Client: The target is a thioredoxin domain-containing protein from Bacillaceae: MNNQTTINKAIYTFTPLCGTCQLAGKMLDIAKEVLPNASLEKVNLNYAKELAEEYQIQSVPCLILIKDNQPIEKIYAFHSVPYLVDQLKRITE

My starting nanobody is: QVQLVESGGGLVQAGGSLRLSCAASESISSLFAIGWFRQAPGPEREFVATIFIASGKTYYRNSVKGRFTISRDNAKNTVYLQMNNMKPEDTAVYYCAAIKLDARDPVTFTKYWGQGTQVTVSS

Here is the predicted structure of the unmutated complex.
Amino acid sequence: MNNQTTINKAIYTFTPLCGTCQLAGKMLDIAKEVLPNASLEKVNLNYAKELAEEYQIQSVPCLILIKDNQPIEKIYAFHSVPYLVDQLKRITE
Amino acid sequence: QVQLVESGGGLVQAGGSLRLSCAASESISSLFAIGWFRQAPGPEREFVATIFIASGKTYYRNSVKGRFTISRDNAKNTVYLQMNNMKPEDTAVYYCAAIKLDARDPVTFTKYWGQGTQVTVSS
């Protein structure tokens, strides 16, 4: 068991049939360009059902913020690129 | 193709002030966001400040909040970084960067970088 790494990252969950996920994902791409040091992983939830159960994901798109190995927030409303930059800062600095 | 040219770097004493300029080759009103990054020896480029052009909303790295201010002058196609109460850890090459959205597909974007300007803070 590897316990040596403290994990700070954002996990963006989507599915291919999700009508709003393309826009949400692209908004995150722009936010990541503003904060390139932010750790962001994109996960197709069709292949990660265990993740959906673990974090109790209710719908897609969902952005999960993880700080110090703990989920600190699940975000379903993406609002704007500036909003997403603010959220990514929480797990980057 | 957007070109960005930084100026205003130099040597400053700790506690002093310096203002960087980033001149854009086209109207900054056509840009989505423009901001500043810095790179000291060793670490990767780190975010310093950005301004979202349409809203005017600004973001700052936590360590520079209250000391640095990003602003713009649309008439001069220029973005500024006013750096006050400077510290030796602010020593870096400062880069201007801009994000422009594709006019045909506004979720497609291009990022542009300037060449950088050296800022050195002596203790």

Where does it sit?

Consultant: On a mostly helical surface, where the target's I30, V34, V81, P82 and V85 form a hydrophobic patch bordered by K26, D29, E33, D86 and K89. Numbering runs sequentially along each chain, without an antibody scheme. All structures and binding changes here are computed, not measured.

Client: Before I order the binder's CDR3 mutations L101->V/F109->L, do they hurt binding? L101 grazes the target's I30, and F109 rests against D29, I30 and E33.

Consultant: Yes, predicted binding suffers badly. No reliable pose emerges, and either mutation could be responsible.

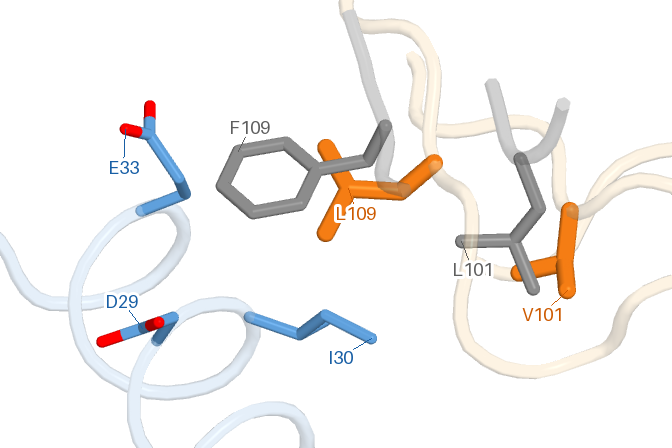
F109->L/L101->V near the target's D29, I30 and E33, with old side chains gray, new ones orange and target residues blue. Throughout, dashed lines are the polar contacts of just the one model drawn; the description keeps to bonds found in a majority of the models.

Client: Is Y59->L/V107->L neutral? In CDR2, Y59 lies against the target's P82, V85 and D86 and hydrogen-bonds to the P82 backbone. In CDR3, V107 touches the target's K26.

Consultant: No, it's predicted to be highly beneficial and becomes the running best. L59 keeps only the target's V85, while L107 reaches Q22, L23 and K26. Longer reach at 107 or shedding the tyrosine could explain it.

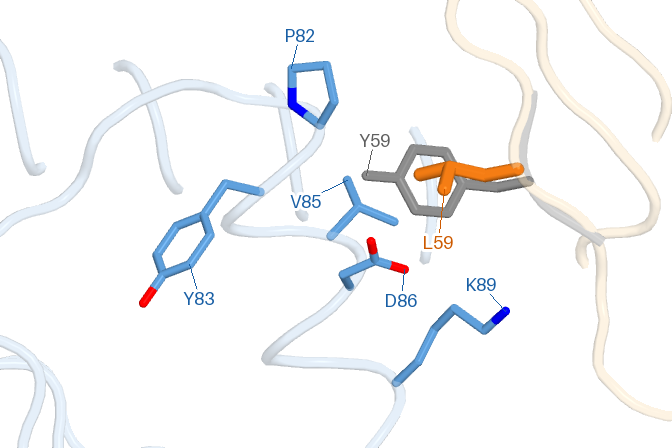
Y59->L beside the target's P82, Y83, V85, D86 and K89.

Client: What does L59->R/F109->L do? Those positions cover the target's V85 and its D29, I30 and E33, respectively.

Consultant: It sharply weakens predicted binding, leaving no credible pose. F109->L now appears in two setbacks, suggesting the ring matters, though arginine may also suit V85 poorly.

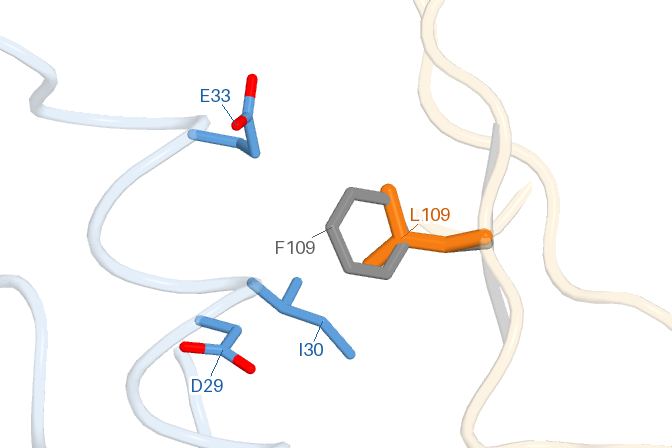
F109->L laid onto the earlier pose, by the target's D29, I30 and E33.

Client: Does F52->P/L107->H hurt? CDR2's F52 contacts the target's V34, P82 and V85, and L107 its Q22, L23 and K26.

Consultant: Yes, severely in the prediction, with no settled pose. Proline removes a ring and constrains the backbone, while histidine is more polar than leucine. Either might be costly.

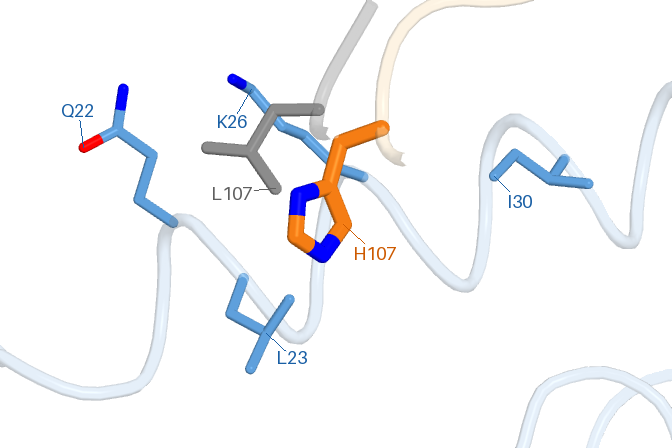
L107->H near the target's Q22, L23, K26 and I30.

Client: Is T50->Y/T108->Q neutral? CDR2's T50 touches the target's V34, and CDR3's T108 has no lasting partner.

Consultant: Yes, about neutral as modelled, so it isn't kept. Y50 meets the target's I30 and V34 and hydrogen-bonds to E33, while Q108 stays free. The pose shifts, trading framework contacts with the target's L35, P36 and N37 for others around I30, E33 and V34. Gains and losses may cancel.

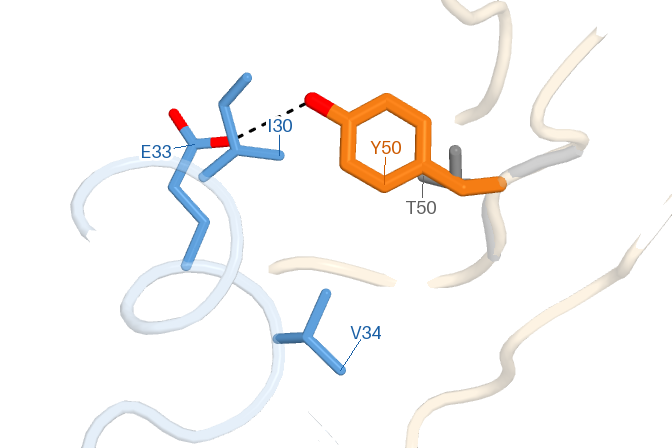
T50->Y by the target's I30, E33 and V34, with the old binder laid onto the new pose.

Client: What does F32->Y/I99->Y do? CDR1's F32 bridges the target's I30 and V81, and CDR3's I99 touches its I30 and E33.

Consultant: Predicted binding falls steeply, with no trustworthy pose. A hydroxyl against hydrophobic residues or crowding at 99 could be the cause.

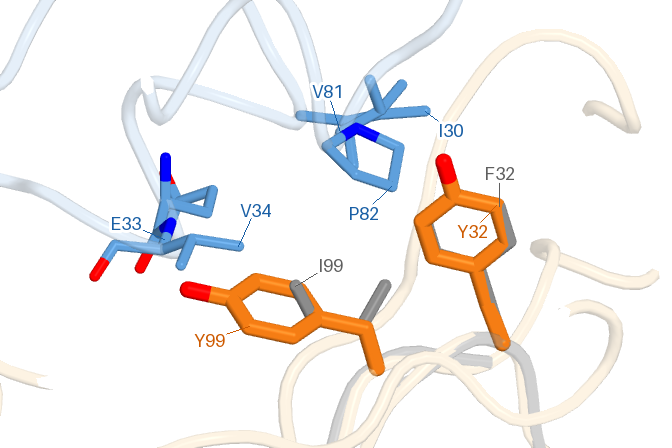
F32->Y/I99->Y laid onto the earlier pose, near the target's I30, E33, V34, V81 and P82.

Client: Before I order F52->P/L101->I, does it hurt? F52 covers the target's V34, P82 and V85, while L101 only brushes I30.

Consultant: Yes, predicted binding suffers greatly, and no convincing pose forms. Proline recurs and is my suspect, although both changes at 101 also accompany large losses.

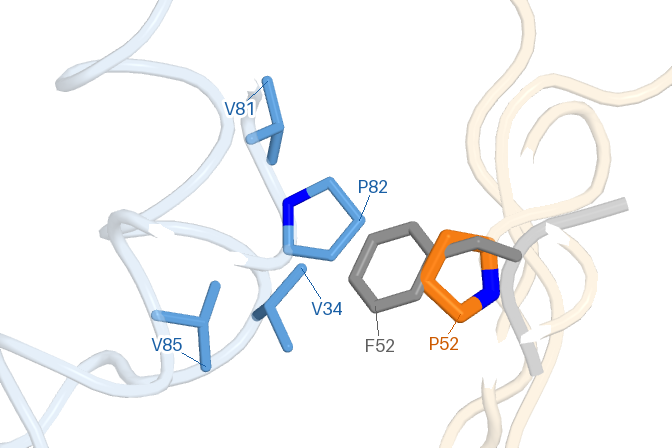
F52->P laid onto the earlier pose, by the target's V34, V81, P82 and V85.

Client: Is F32->D/A103->P neutral? F32 leans on the target's I30 and V81, and CDR3's A103 has no regular contact.

Consultant: No, it's predicted to be very detrimental. Neither new residue holds the target, though the binder's L101 settles against I30. Swapping a hydrophobic anchor for a charge probably hurts, but the proline may contribute.

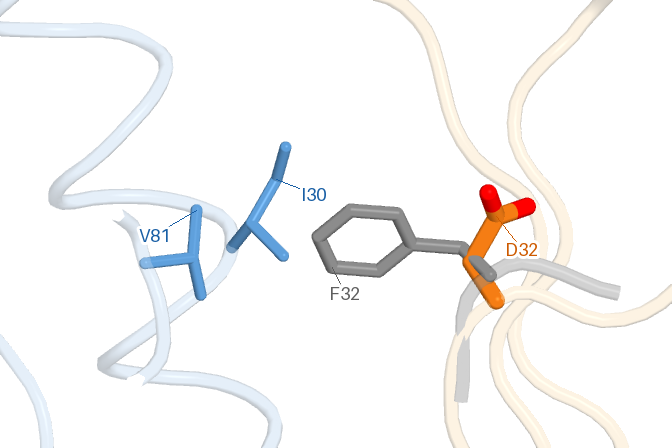
F32->D near the target's I30 and V81.

Client: What does I34->M/L59->Y do? The binder's I34, in CDR1, makes no persistent contact, and L59 touches the target's V85.

Consultant: It weakens predicted binding. M34 stays uninvolved, while Y59 hydrogen-bonds to the target's D86 and P82 backbone. Framework hydrogen bonds to the target's N37 and E93 disappear, so the tyrosine may seat the binder less well, unless methionine is responsible.

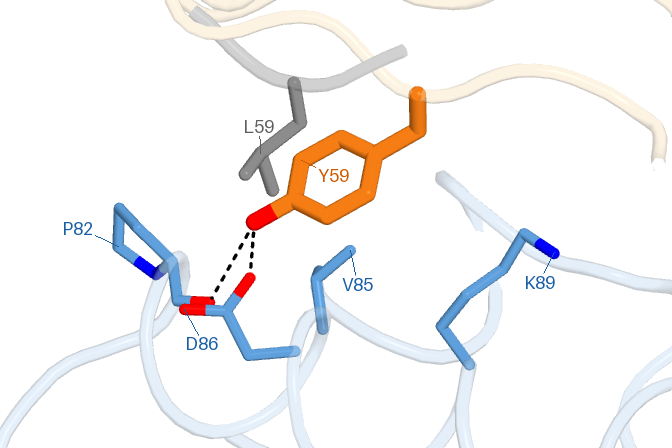
L59->Y beside the target's P82, V85, D86 and K89.

Client: Does L59->S/L107->A hurt? These leucines meet the target's V85 and its Q22, L23 and K26, respectively.

Consultant: No, it's predicted to be essentially neutral, and the running best stands. S59 skims the target's V85, D86 and K89, and A107 keeps only K26. Thinner contacts don't explain that result. Perhaps the earlier gain owed more to removing tyrosine than to adding leucines.

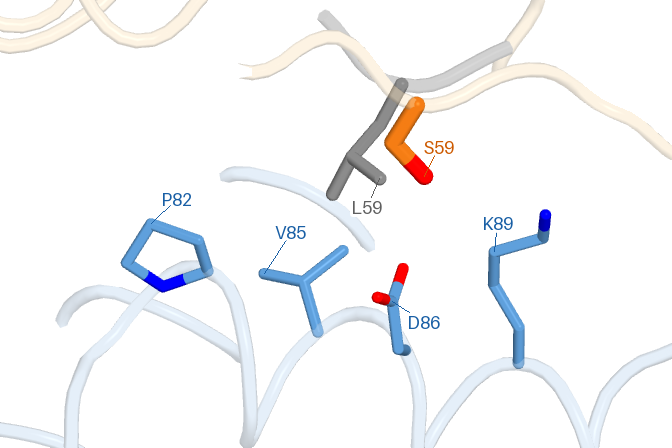
L59->S beside the target's P82, V85, D86 and K89.

Client: Is T108->D/K111->W neutral? T108 is free, while CDR3's K111 forms a salt bridge and a backbone hydrogen bond with the target's E33.

Consultant: No, it's heavily detrimental in the prediction, with no dependable pose. Losing a positive charge and adding a negative one plausibly both disfavor this acidic stretch.

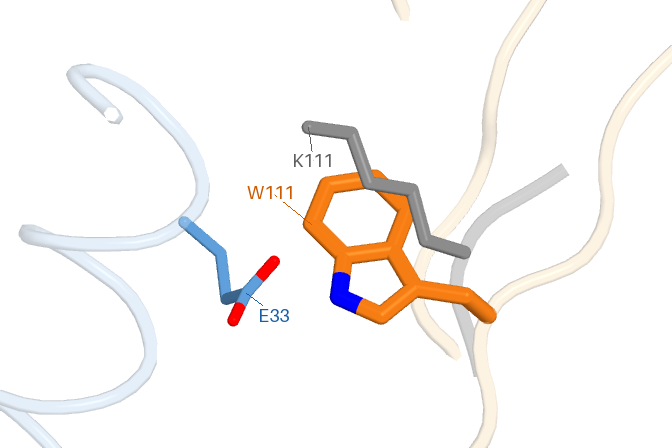
K111->W near the target's E33.

Client: What does T50->E do alone? T50 sits against the target's V34.

Consultant: It greatly weakens predicted binding, and no clear pose remains. Since tyrosine is tolerated there, the likelier problem is charge rather than size, against the target's V34 and near E33.

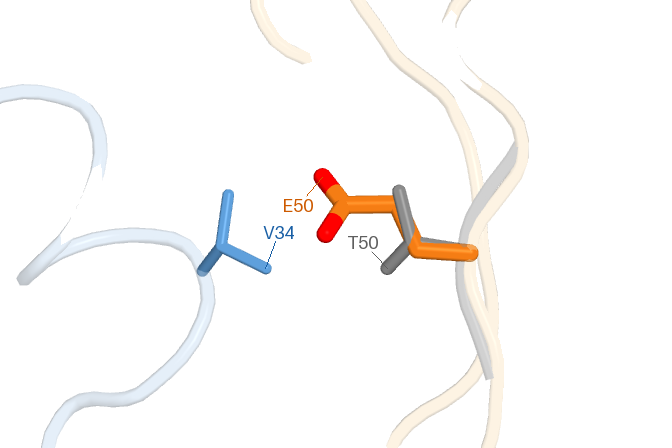
T50->E laid onto the earlier pose, by the target's V34.

Client: Before I order T108->D/F109->S, does it hurt? T108 has no stable partner, and F109 spans the target's D29, I30 and E33.

Consultant: Yes, predicted binding suffers badly, without a reliable pose. Ring loss fits the earlier pattern, but the added acid is also suspect.

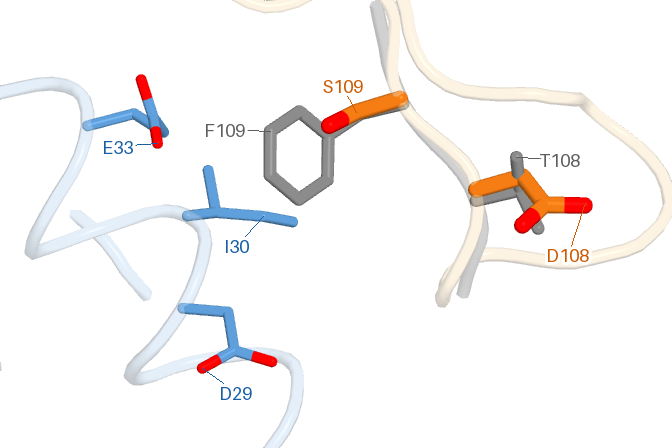
F109->S/T108->D laid onto the earlier pose, near the target's D29, I30 and E33.

Client: Is A33->F/F109->Y neutral? The binder's A33, in CDR1, holds nothing consistently, while F109 covers the target's D29, I30 and E33.

Consultant: No, it's predicted to be beneficial and becomes the running best. The binder's F33 reaches the target's V34. Y109 lies against the target's K26, I30 and E33, hydrogen-bonding to E33. Extra hydrophobic cover and a partnered hydroxyl could both help.

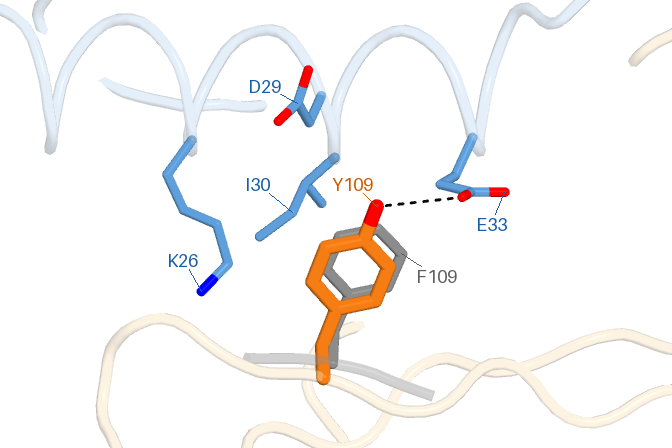
F109->Y among the target's K26, D29, I30 and E33.

Client: What does F52->Y/Y109->V do? F52 now touches the target's V34, V81 and P82, and Y109 its K26, I30 and E33.

Consultant: It weakens predicted binding. Y52 retains only the target's P82, and V109 only I30. Both cover less, which probably explains the drop.

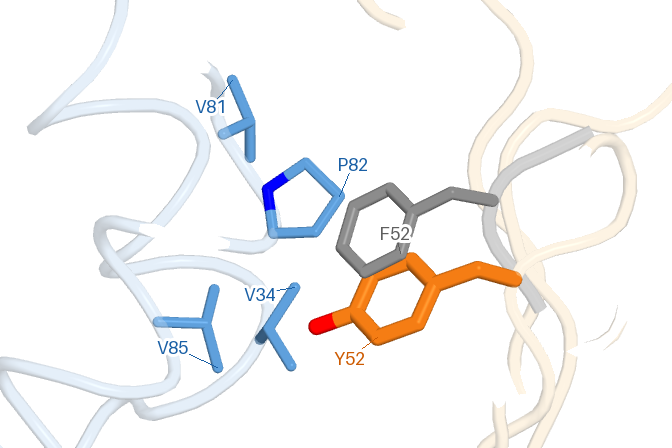
F52->Y near the target's V34, V81, P82 and V85.

Client: Does K111->N hurt by itself? K111 has that salt bridge to the target's E33.

Consultant: Yes, predicted binding suffers. N111 still hydrogen-bonds to E33 but cannot pair charges with it, suggesting the positive charge matters.

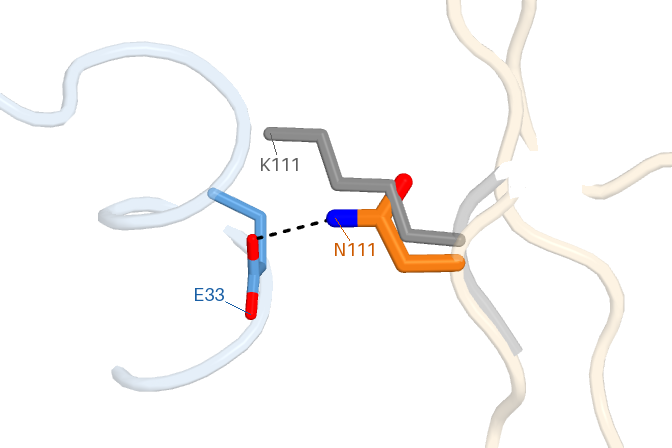
K111->N beside the target's E33.

Client: Is L59->I neutral? L59 contacts just the target's V85.

Consultant: No, it's predicted to be beneficial and becomes the running best. I59 touches the target's P82 as well as V85, and the binder's F33 gains I30 and E33, although F52 loses V34. Branching nearer the backbone probably fits this spot better.

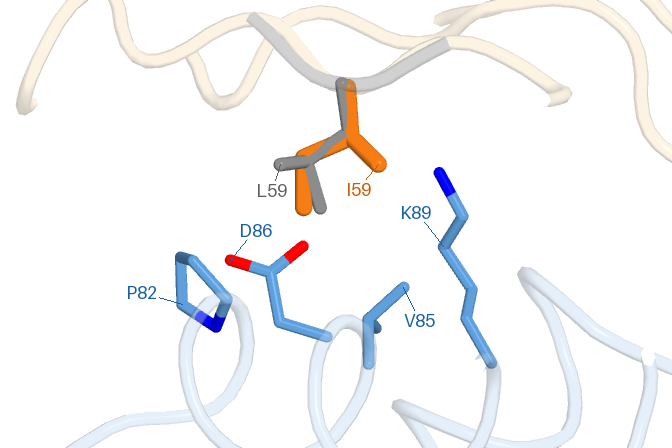
L59->I beside the target's P82, V85, D86 and K89.

Client: What does P106->A do? This CDR3 proline grazes the target's K26.

Consultant: Nothing notable. Predicted binding holds steady, and proline stays. A106 makes no lasting contact, so the position seems peripheral.

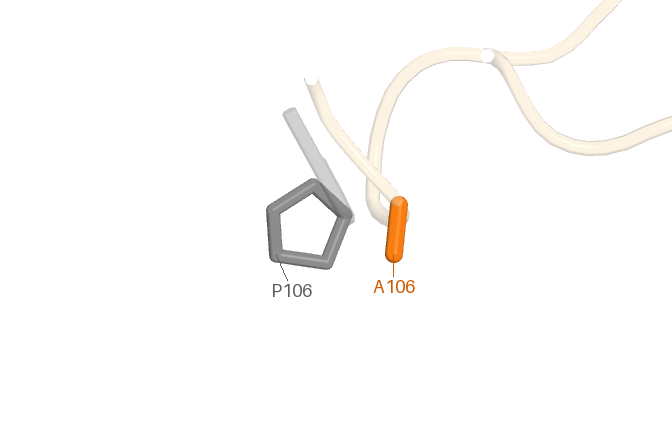
P106->A, with no target residue close enough to draw.

Client: Before I order F32->L/I59->Y, does it hurt? F32 bridges the target's I30 and V81, and I59 its P82 and V85.

Consultant: Yes, predicted binding suffers greatly. L32 only brushes the target's I30, while Y59 again hydrogen-bonds to D86 and the P82 backbone. Those bonds apparently cannot offset the lost packing, though neither mutation is isolated.

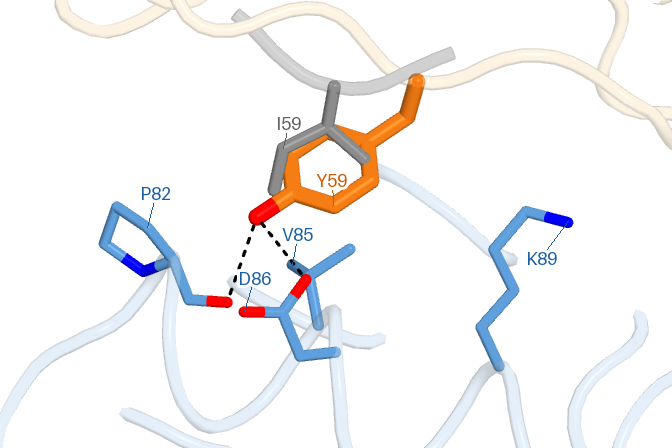
I59->Y beside the target's P82, V85, D86 and K89.

Client: Which design comes out on top?

Consultant: The one carrying A33->F/Y59->I/V107->L/F109->Y, predicted to bind far better than the start, with a confidently modelled interface: QVQLVESGGGLVQAGGSLRLSCAASESISSLFFIGWFRQAPGPEREFVATIFIASGKTIYRNSVKGRFTISRDNAKNTVYLQMNNMKPEDTAVYYCAAIKLDARDPLTYTKYWGQGTQVTVSS

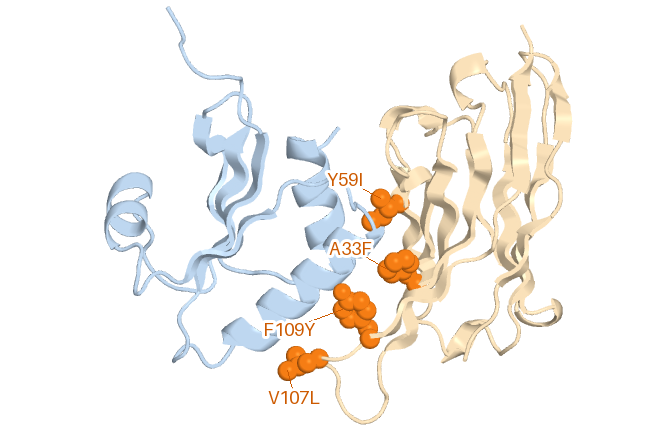
The final complex, target pale blue and binder pale orange, with side chains that differ from the start as orange spheres.

Client: So what does this target want?

Consultant: The predictions favor phenylalanines at binder positions 32, 33 and 52 over the target's I30, V34, V81 and P82, with isoleucine at 59 against P82 and V85. They favor tyrosine at 109 and lysine at 111, both engaging the target's E33. Leucine suits 107, but that position and 106 appear forgiving. The binder's framework adds packing from F37 and F47 around the target's V34, and hydrogen bonds from Y60 and N62 to its K89 and E93.

They disfavor glutamate at binder position 50 and losing the charge at 111. From paired mutations, and so less certainly, they also disfavor replacing F32 or F52, dropping the ring at 109, tyrosine at 59 and aspartate at 108.